Nanobody mutations against a Caudoviricetes peptidase

Target, a peptidase from Caudoviricetes (possibly one domain of it): MRKLEIESLEELEAIFREKTVDMTDNIREGIEEAMKNKKKTAILFEIFMDGMDTSFEISLASKEWITALENCLKHYGEWEMSDEAIDTYLLIKELKSKKL

Starting nanobody, numbered sequentially like the target: EVQLVESGGGLVQAGGSLRLSCAASGFTFRVLEMTWYRQAPGKEREWVAAITSGGRTNYADSVKGRFTISRDNSKNTVYLQMNSLKPEDTAVYYCNVTTDFIDGFHAEYWGQGTQVTVSS

Computed backbone of the complex, before any changes:
């Protein structure tokens, strides 16, 4: 789970829309961890925002994991990151095999 | 500013009742679900009950028939009516609010908790 310090929700939205390698790695790794621990939700980020006394979490429900990993796979392909693409593909294959 | 304020905890004898409240305010994103969790000393946090924005409820088996979750749409407040309380219900009760976020992600917010103690 990645910890982020931000000044505003606008900043958080911009980080998510940027689609960086670091962001893509954190999403893939967070889903993989949730799969290993047999969770129904992946907790991906803990957010510490200026002016709040408590942190909050960004999460992804298991029904969204295949779609999210497919997006990760697309980005790794565009960046020519073959090892990460293979790892992501294998996670997708594992999730799809459990439906049968 | 996002705020979650739990209240209504206290000390009660076994067989008694308590009503917990969670007042939620300051959310930019749409609230999808409000949930009660509890954590007894030395144990992991346990899911108790949830209510969706549309009013659908769900309960843990250990509390079905004894606890009722409800929502006051006018106050953005969720309640947990706890009846037939047992010593094993002793815990800190936490409110959790789930909102939408961008691209299918959710944001989850936690209250500070309210203590419920059930004496035998």
């Amino acid at each position: 789970m990645r910890k982020l310090e931000i000044e505003s929700l606008e900043e958080l939205e911009a980080i998510f829309r940027e689609k960086t390698v670091d962001m893509t790695d954190n999403i893939r790794e967070g889903i993989e961890e949730a799969m290993k621990n047999k969770k129904k939700t992946a907790i991906l980020f803990e957010i510490f925002m200026d002016g709040m006394d408590t942190s909050f979490e960004i999460s992804l429900a298991s029904k969204e994991w295949i779609t999210a990993l497919e997006n990760c796979l697309k980005h790794y392909g565009e960046w020519e990151m073959s090892d990460e693409a293979i790892d992501t593909y294998l996670l997708i294959k594992e999730l799809k095999s459990k439906k049968l | 500013e996002v705020q979650l304020v739990e209240s209504g905890g206290g000390l009660v004898q076994a067989g008694g009742s308590l009503r917990l409240s969670c007042a939620a305010s300051g959310f930019t994103f749409r609230v999808l679900e409000m949930t009660w969790y509890r954590q007894a000393p030395g144990k992991e946090r346990e899911w108790v009950a949830a209510i969706t924005s549309g009013g659908r409820t769900n309960y843990a088996d250990s509390v079905k028939g004894r606890f009722t979750i409800s929502r006051d749409n006018s106050k953005n407040t969720v309640y947990l009516q706890m009846n037939s309380l047992k010593p094993e219900d002793t815990a800190v009760y936490y409110c959790n609010v789930t909102t939408d976020f961008i691209d299918g992600f959710h944001a989850e917010y936690w209250g500070q908790g309210t203590q419920v103690t059930v004496s035998s």

All structures and binding outcomes described here were predicted by a model, not measured.

Trial 1 made Phe101→Tyr + Asp103→Glu + Phe105→Val + Tyr109→Lys in the nanobody's CDR3 and ranked far lower than the starting design. Originally, Phe101 and Phe105 both lay against target Phe16 and Ile58, Asp103 formed a salt bridge with target Lys19, and Tyr109 covered target Met52 and Phe56. The variant could not be placed reliably, perhaps because it gave up too much aromatic packing.

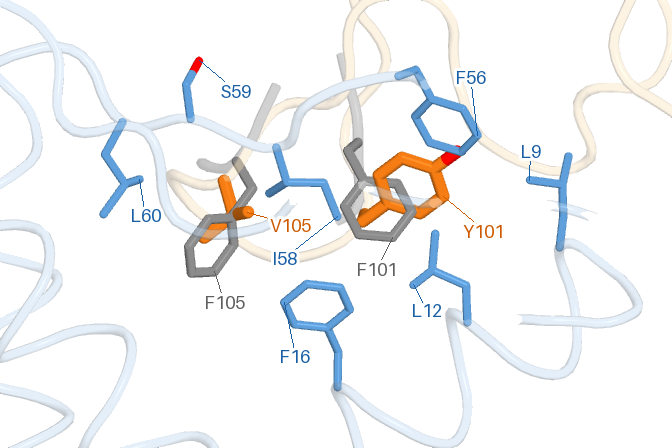
Phe101→Tyr + Phe105→Val near target Phe16 and Ile58, with old side chains gray, new ones orange and target residues blue. Throughout, dashed lines are the polar contacts of just the one model drawn; a bond that most other predictions lack is treated as absent in the text.

Trial 2, Ile102→Leu + Phe105→Pro, had a strongly negative predicted effect and gave no dependable complex. Ile102 had rested on target Phe16 and Arg17, while Phe105 had reached a hydrophobic patch of target Phe16, Ile27, Leu44, Ile58 and Leu60. Proline probably could not fill that space and may have distorted the loop.

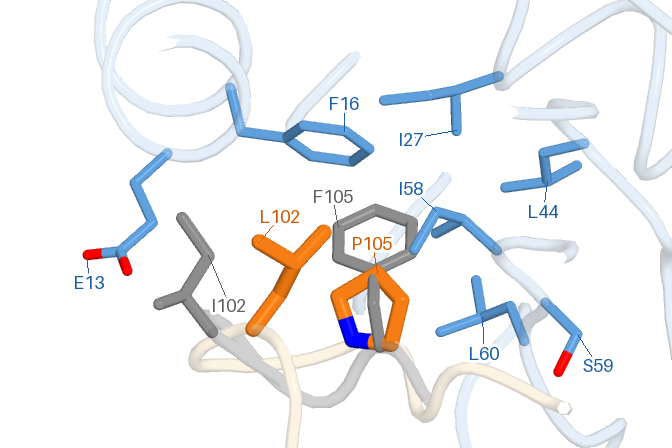
Phe105→Pro + Ile102→Leu, overlaid on the earlier pose, near target Phe16, Ile58 and Leu60.

In trial 3, Ile102→Ser + Phe105→Tyr ranked lower. Tyrosine kept the patch contacts except target Ile27, but serine made no lasting contact, and the neighboring Asp103 lost its salt bridge. Shrinking residue 102 may have loosened this stretch of the loop.

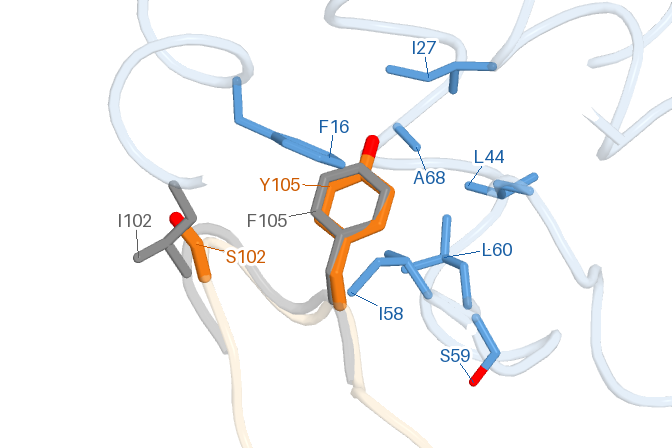
Phe105→Tyr + Ile102→Ser near target Phe16, Leu44 and Leu60.

Trial 4 combined Phe101→Leu + Phe105→Trp and ranked far lower, with no trustworthy pose. Phe101 had spanned target Leu12, Glu13, Phe16 and Ile58, bridging a helix and a strand. Both replacements were hydrophobic, which suggested that size and shape mattered too.

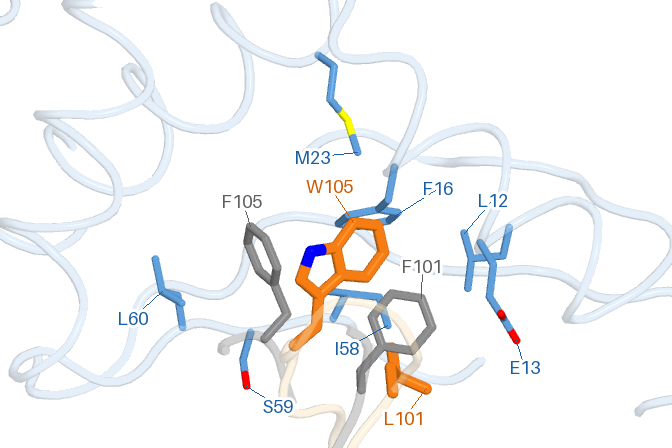
Phe105→Trp + Phe101→Leu, overlaid on the earlier pose, near target Leu12, Phe16 and Ile58.

The predicted effect of trial 5, Phe29→Gly + Ile102→Asp + Gly104→His + Tyr109→Leu, was negative. Glycine gave up CDR1's packing on target Glu13, Asp102 only grazed target Phe16, and Leu109 kept target Phe56 but not Met52. His104 added little. The salt bridge and Glu108's hydrogen bond to target Ser59 also went, and new contacts from Val2 and Thr28 apparently did not compensate.

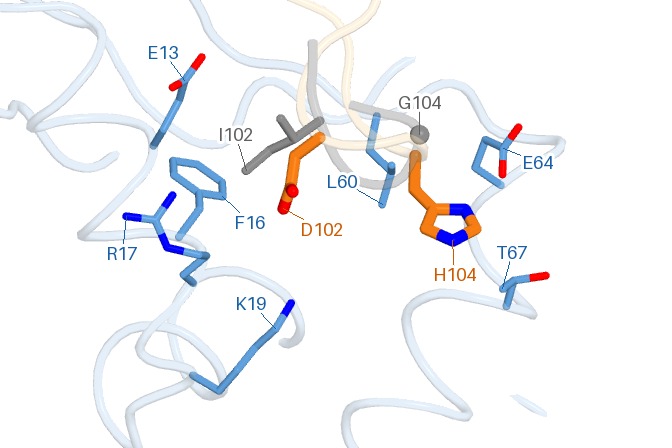
Ile102→Asp + Gly104→His near target Phe16, Arg17 and Leu60.

Trial 6, Glu108→Gln + Tyr109→Trp, ranked higher and became the current lead. Glu108 had paired its backbone with target Glu57, bringing like charges together. Neutral glutamine kept that pairing and the hydrogen bond to target Ser59, presumably without the repulsion. The larger Trp109 added target Leu9 to Met52 and Phe56, and framework Trp110 gained a hydrogen bond to target Glu57, although Ala107 eased off target Phe56. Either mutation could have driven the gain.

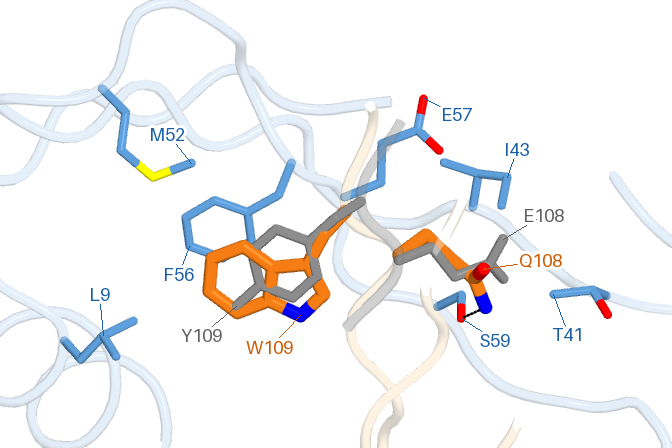
Glu108→Gln + Tyr109→Trp near target Leu9, Phe56 and Glu57.

Trial 7 applied Phe101→Arg + Asp103→Asn + Gly104→Phe + Phe105→Ser and ranked far below the current lead. No credible pose emerged. Charged or polar side chains had replaced both central rings, and the charge facing target Lys19 was gone. A phenylalanine at 104, where glycine had only skimmed the target, was apparently no substitute.

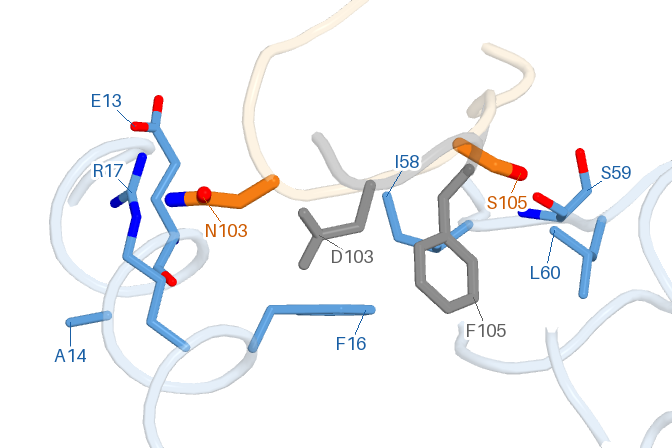
Phe105→Ser + Asp103→Asn, overlaid on the earlier pose, near target Phe16, Arg17 and Leu60.

Thr28→Val + Phe101→Leu, in trial 8, ranked lower. Valine brushed target Leu9 much as threonine had. Leu101 held target Leu12 and Ile58 but lost Glu13 and Phe16, and Ile102 slipped off target Arg17. The lost reach across the helix was the likelier cause.

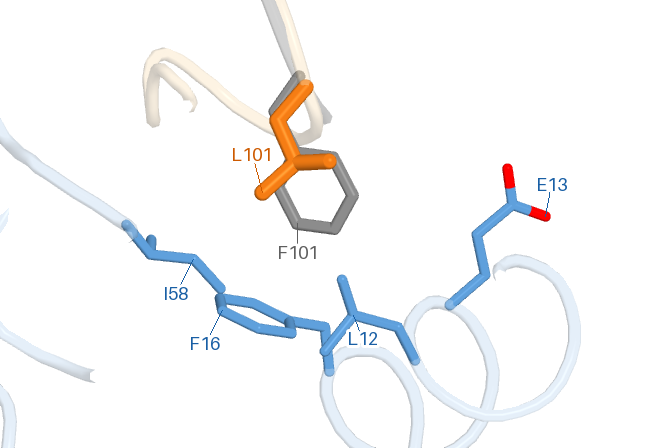
Phe101→Leu beside target Leu12, Glu13, Phe16 and Ile58.

For trial 9, Thr28→Ile + Phe101→Tyr + Phe105→His + Gln108→Asp, the predicted effect was strongly negative, and the binding position was uncertain. More polar rings may have suited the hydrophobic surface poorly, and Asp108 restored a negative charge at the position facing target Glu57. Their separate effects could not be resolved.

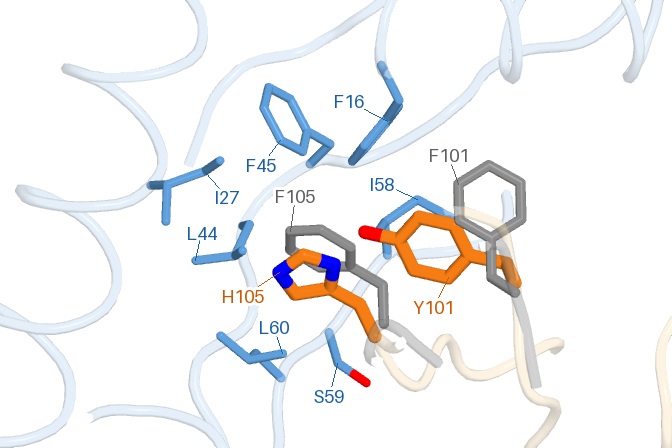
Phe105→His + Phe101→Tyr, overlaid on the earlier pose, near target Phe16, Leu44 and Ile58.

Trial 10 introduced Ala107→Trp + Trp109→Val and ranked far lower. Where alanine had made little contact, tryptophan reached target Leu9, Leu12, Phe56 and Ile58. However, Val109 retained only target Phe56, Phe101 lost target Glu13, and Trp110 lost a backbone hydrogen bond to target Thr54. Despite new contacts from Trp110 and Gln112, moving the bulk from 109 to 107 seemed to disturb the fit.

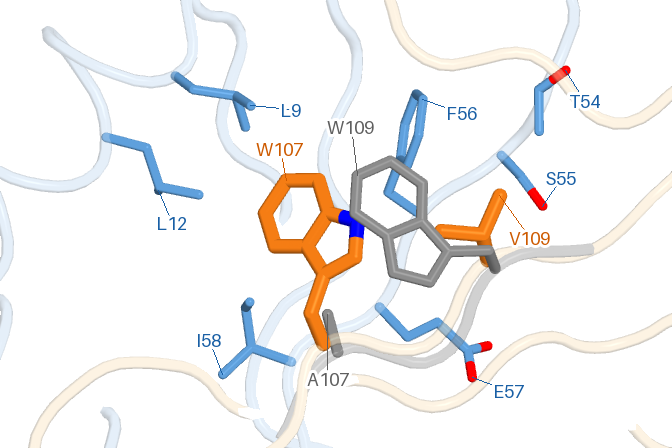
Ala107→Trp + Trp109→Val near target Leu9, Leu12, Phe56 and Ile58.

Trial 11, Thr28→Ala + Ala107→Asn, had a negative predicted effect. Residue 28 still only brushed target Leu9. Asn107 packed on target Phe56, but its polar amide may have been a poor match for that ring. Ile102 also lost a contact with target Glu13, and Trp110 its bond to target Thr54.

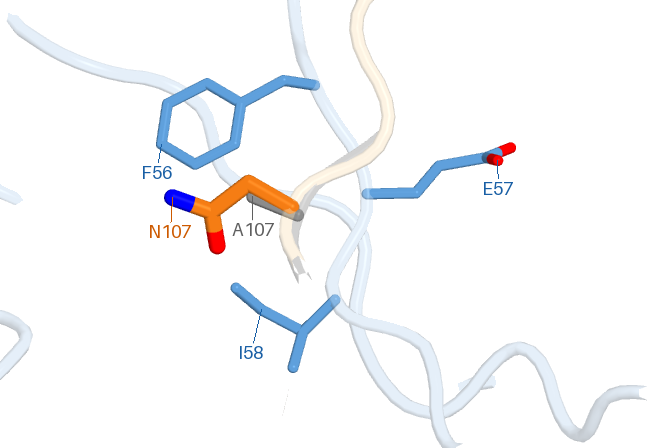
Ala107→Asn beside target Phe56, Glu57 and Ile58.

With Phe101→Trp + His106→Lys, trial 12 ranked lower. Trp101 met the same target residues as phenylalanine, and Lys106 preserved the backbone hydrogen bond to target Ser59. The losses lay nearby: Ile102 left target Phe16, and Gln108 and Trp110 lost hydrogen bonds to target Ser59 and Glu57, respectively. The bulkier ring or the lysine may have shifted the loop.

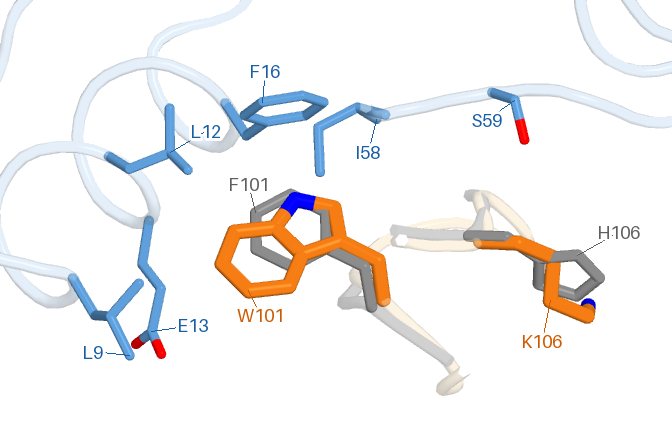
Phe101→Trp + His106→Lys near target Leu12, Phe16 and Ser59.

Trial 13, Ile102→Pro + Ala107→Leu, ranked about level with the current lead and was not kept. Leucine packed against target Phe56 and Ile58, which alanine had only skimmed, while Phe101 lost Ile58. Proline gave up isoleucine's packing on target Glu13, Phe16 and Arg17. A gain and a loss may have cancelled.

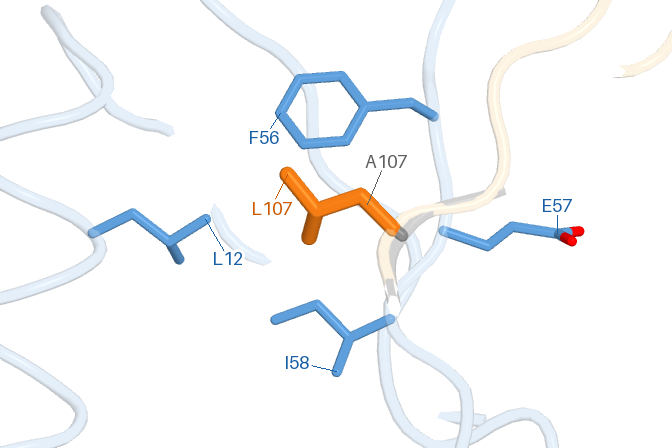
Ala107→Leu beside target Leu12, Phe56 and Ile58.

Trial 14 paired His106→Asn + Ala107→Leu, and its positive predicted effect made it the current lead. Leu107 again covered target Phe56 and Ile58, taking over the latter from Phe101, this time with Ile102 intact. Asn106 kept the backbone bond to target Ser59. A medium-sized hydrophobic side chain at 107 was the more visible explanation, though asparagine may have contributed.

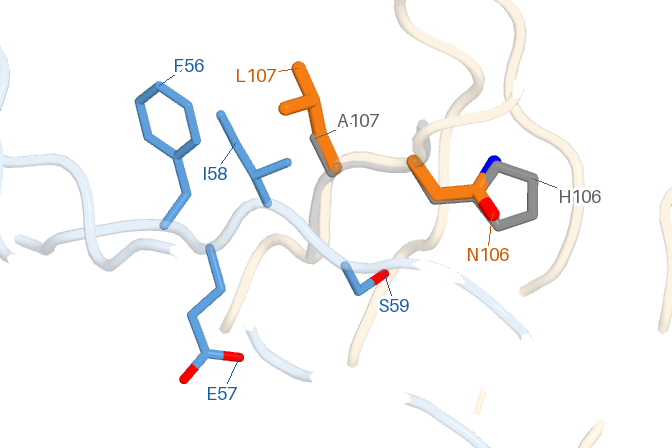
His106→Asn + Ala107→Leu along target Phe56, Glu57, Ile58 and Ser59.

Trial 15 made Phe105→Leu + Trp109→Tyr, with a roughly neutral predicted effect, and was not carried forward. Leu105 kept target Phe16, Ile58 and Leu60 but fell short of Ile27 and Leu44. Tyr109 lost target Leu9, which Thr28 picked up. In this background, neither a ring at 105 nor tryptophan at 109 appeared essential.

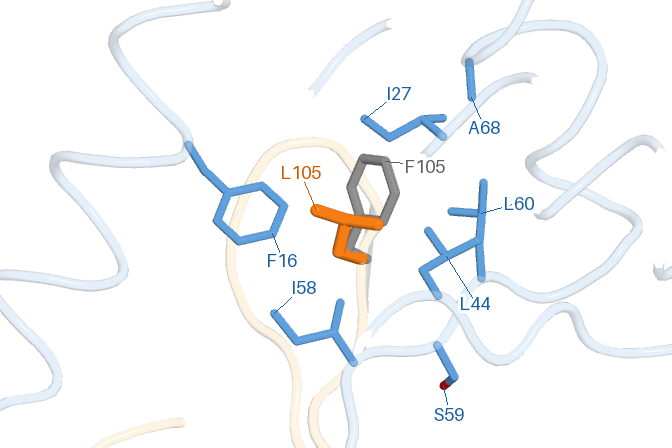
Phe105→Leu among target Phe16, Ile27, Leu44, Ile58 and Leu60.

Ile102→Glu + Phe105→Tyr left the ranking about unchanged in trial 16, so the current lead stayed. Glu102 formed a salt bridge with target Arg17, but lost target Phe16 and sat near the like charge of target Glu13, plausibly an even trade. Phe29 also came off Glu13. Tyr105 again kept the patch except target Ile27, suggesting that serine had been the larger liability in trial 3.

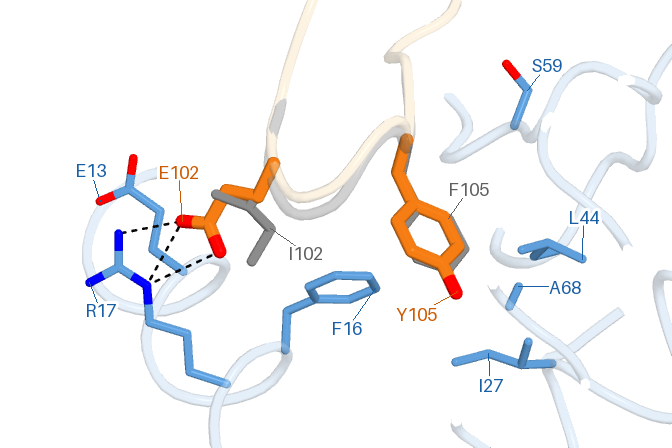
Phe105→Tyr + Ile102→Glu near target Glu13, Phe16 and Arg17.

Trial 17, Phe29→Tyr + Glu33→Gln + Phe105→Tyr + Trp109→Tyr, ranked higher and became the current lead. In CDR1, Tyr29 stayed on target Leu9 and replaced packing on target Glu13 with a hydrogen bond, a natural role for its hydroxyl. Tyr105 and Tyr109 packed as they had in earlier trials, and Thr28 settled onto target Leu9. The new bond may have helped, but no mutation was isolated, and the contacts explained no role for residue 33, which had no stable target contact before or after.

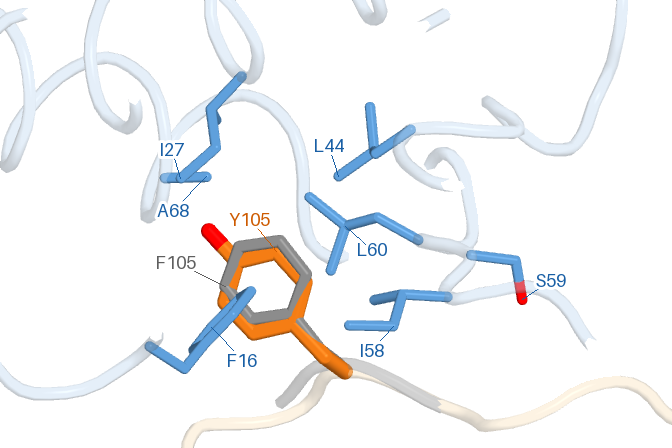
Phe105→Tyr among target Phe16, Leu44, Ile58 and Leu60.

The trial 17 design was the best overall, ranking far above the start with a confidently predicted interface. It carried Phe29→Tyr + Glu33→Gln + Phe105→Tyr + His106→Asn + Ala107→Leu + Glu108→Gln, with position 109 back at its original tyrosine.

Final nanobody: EVQLVESGGGLVQAGGSLRLSCAASGFTYRVLQMTWYRQAPGKEREWVAAITSGGRTNYADSVKGRFTISRDNSKNTVYLQMNSLKPEDTAVYYCNVTTDFIDGYNLQYWGQGTQVTVSS

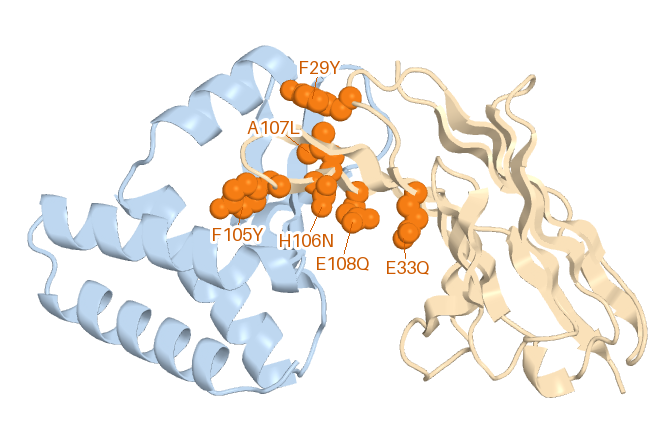
The final complex, with the target pale blue, the nanobody pale orange and side chains that differ from the start as orange spheres.

Overall, the predictions favored a CDR3 that covered the hydrophobic surface between the target's Leu9–Arg17 helix and Phe56–Leu60 strand while pairing its backbone with that strand. On the nanobody, they favored phenylalanine at 101, a large, mostly nonpolar side chain at 105 (phenylalanine, tyrosine or leucine), leucine at 107 and an aromatic ring at 109. The best design held target Ser59 and Glu57 through the backbone of Asn106 and neutral Gln108. At the edges, it kept Ile102 on target Phe16 and Arg17, Asp103 opposite target Lys19, and Tyr29 bonded to target Glu13.

The predictions argued against replacing Phe101, using small, strongly polar or oversized residues at 105, placing an acid at 108 beside target Glu57, and putting tryptophan or asparagine at 107. Because every trial combined mutations, these preferences remained inferences about individual positions.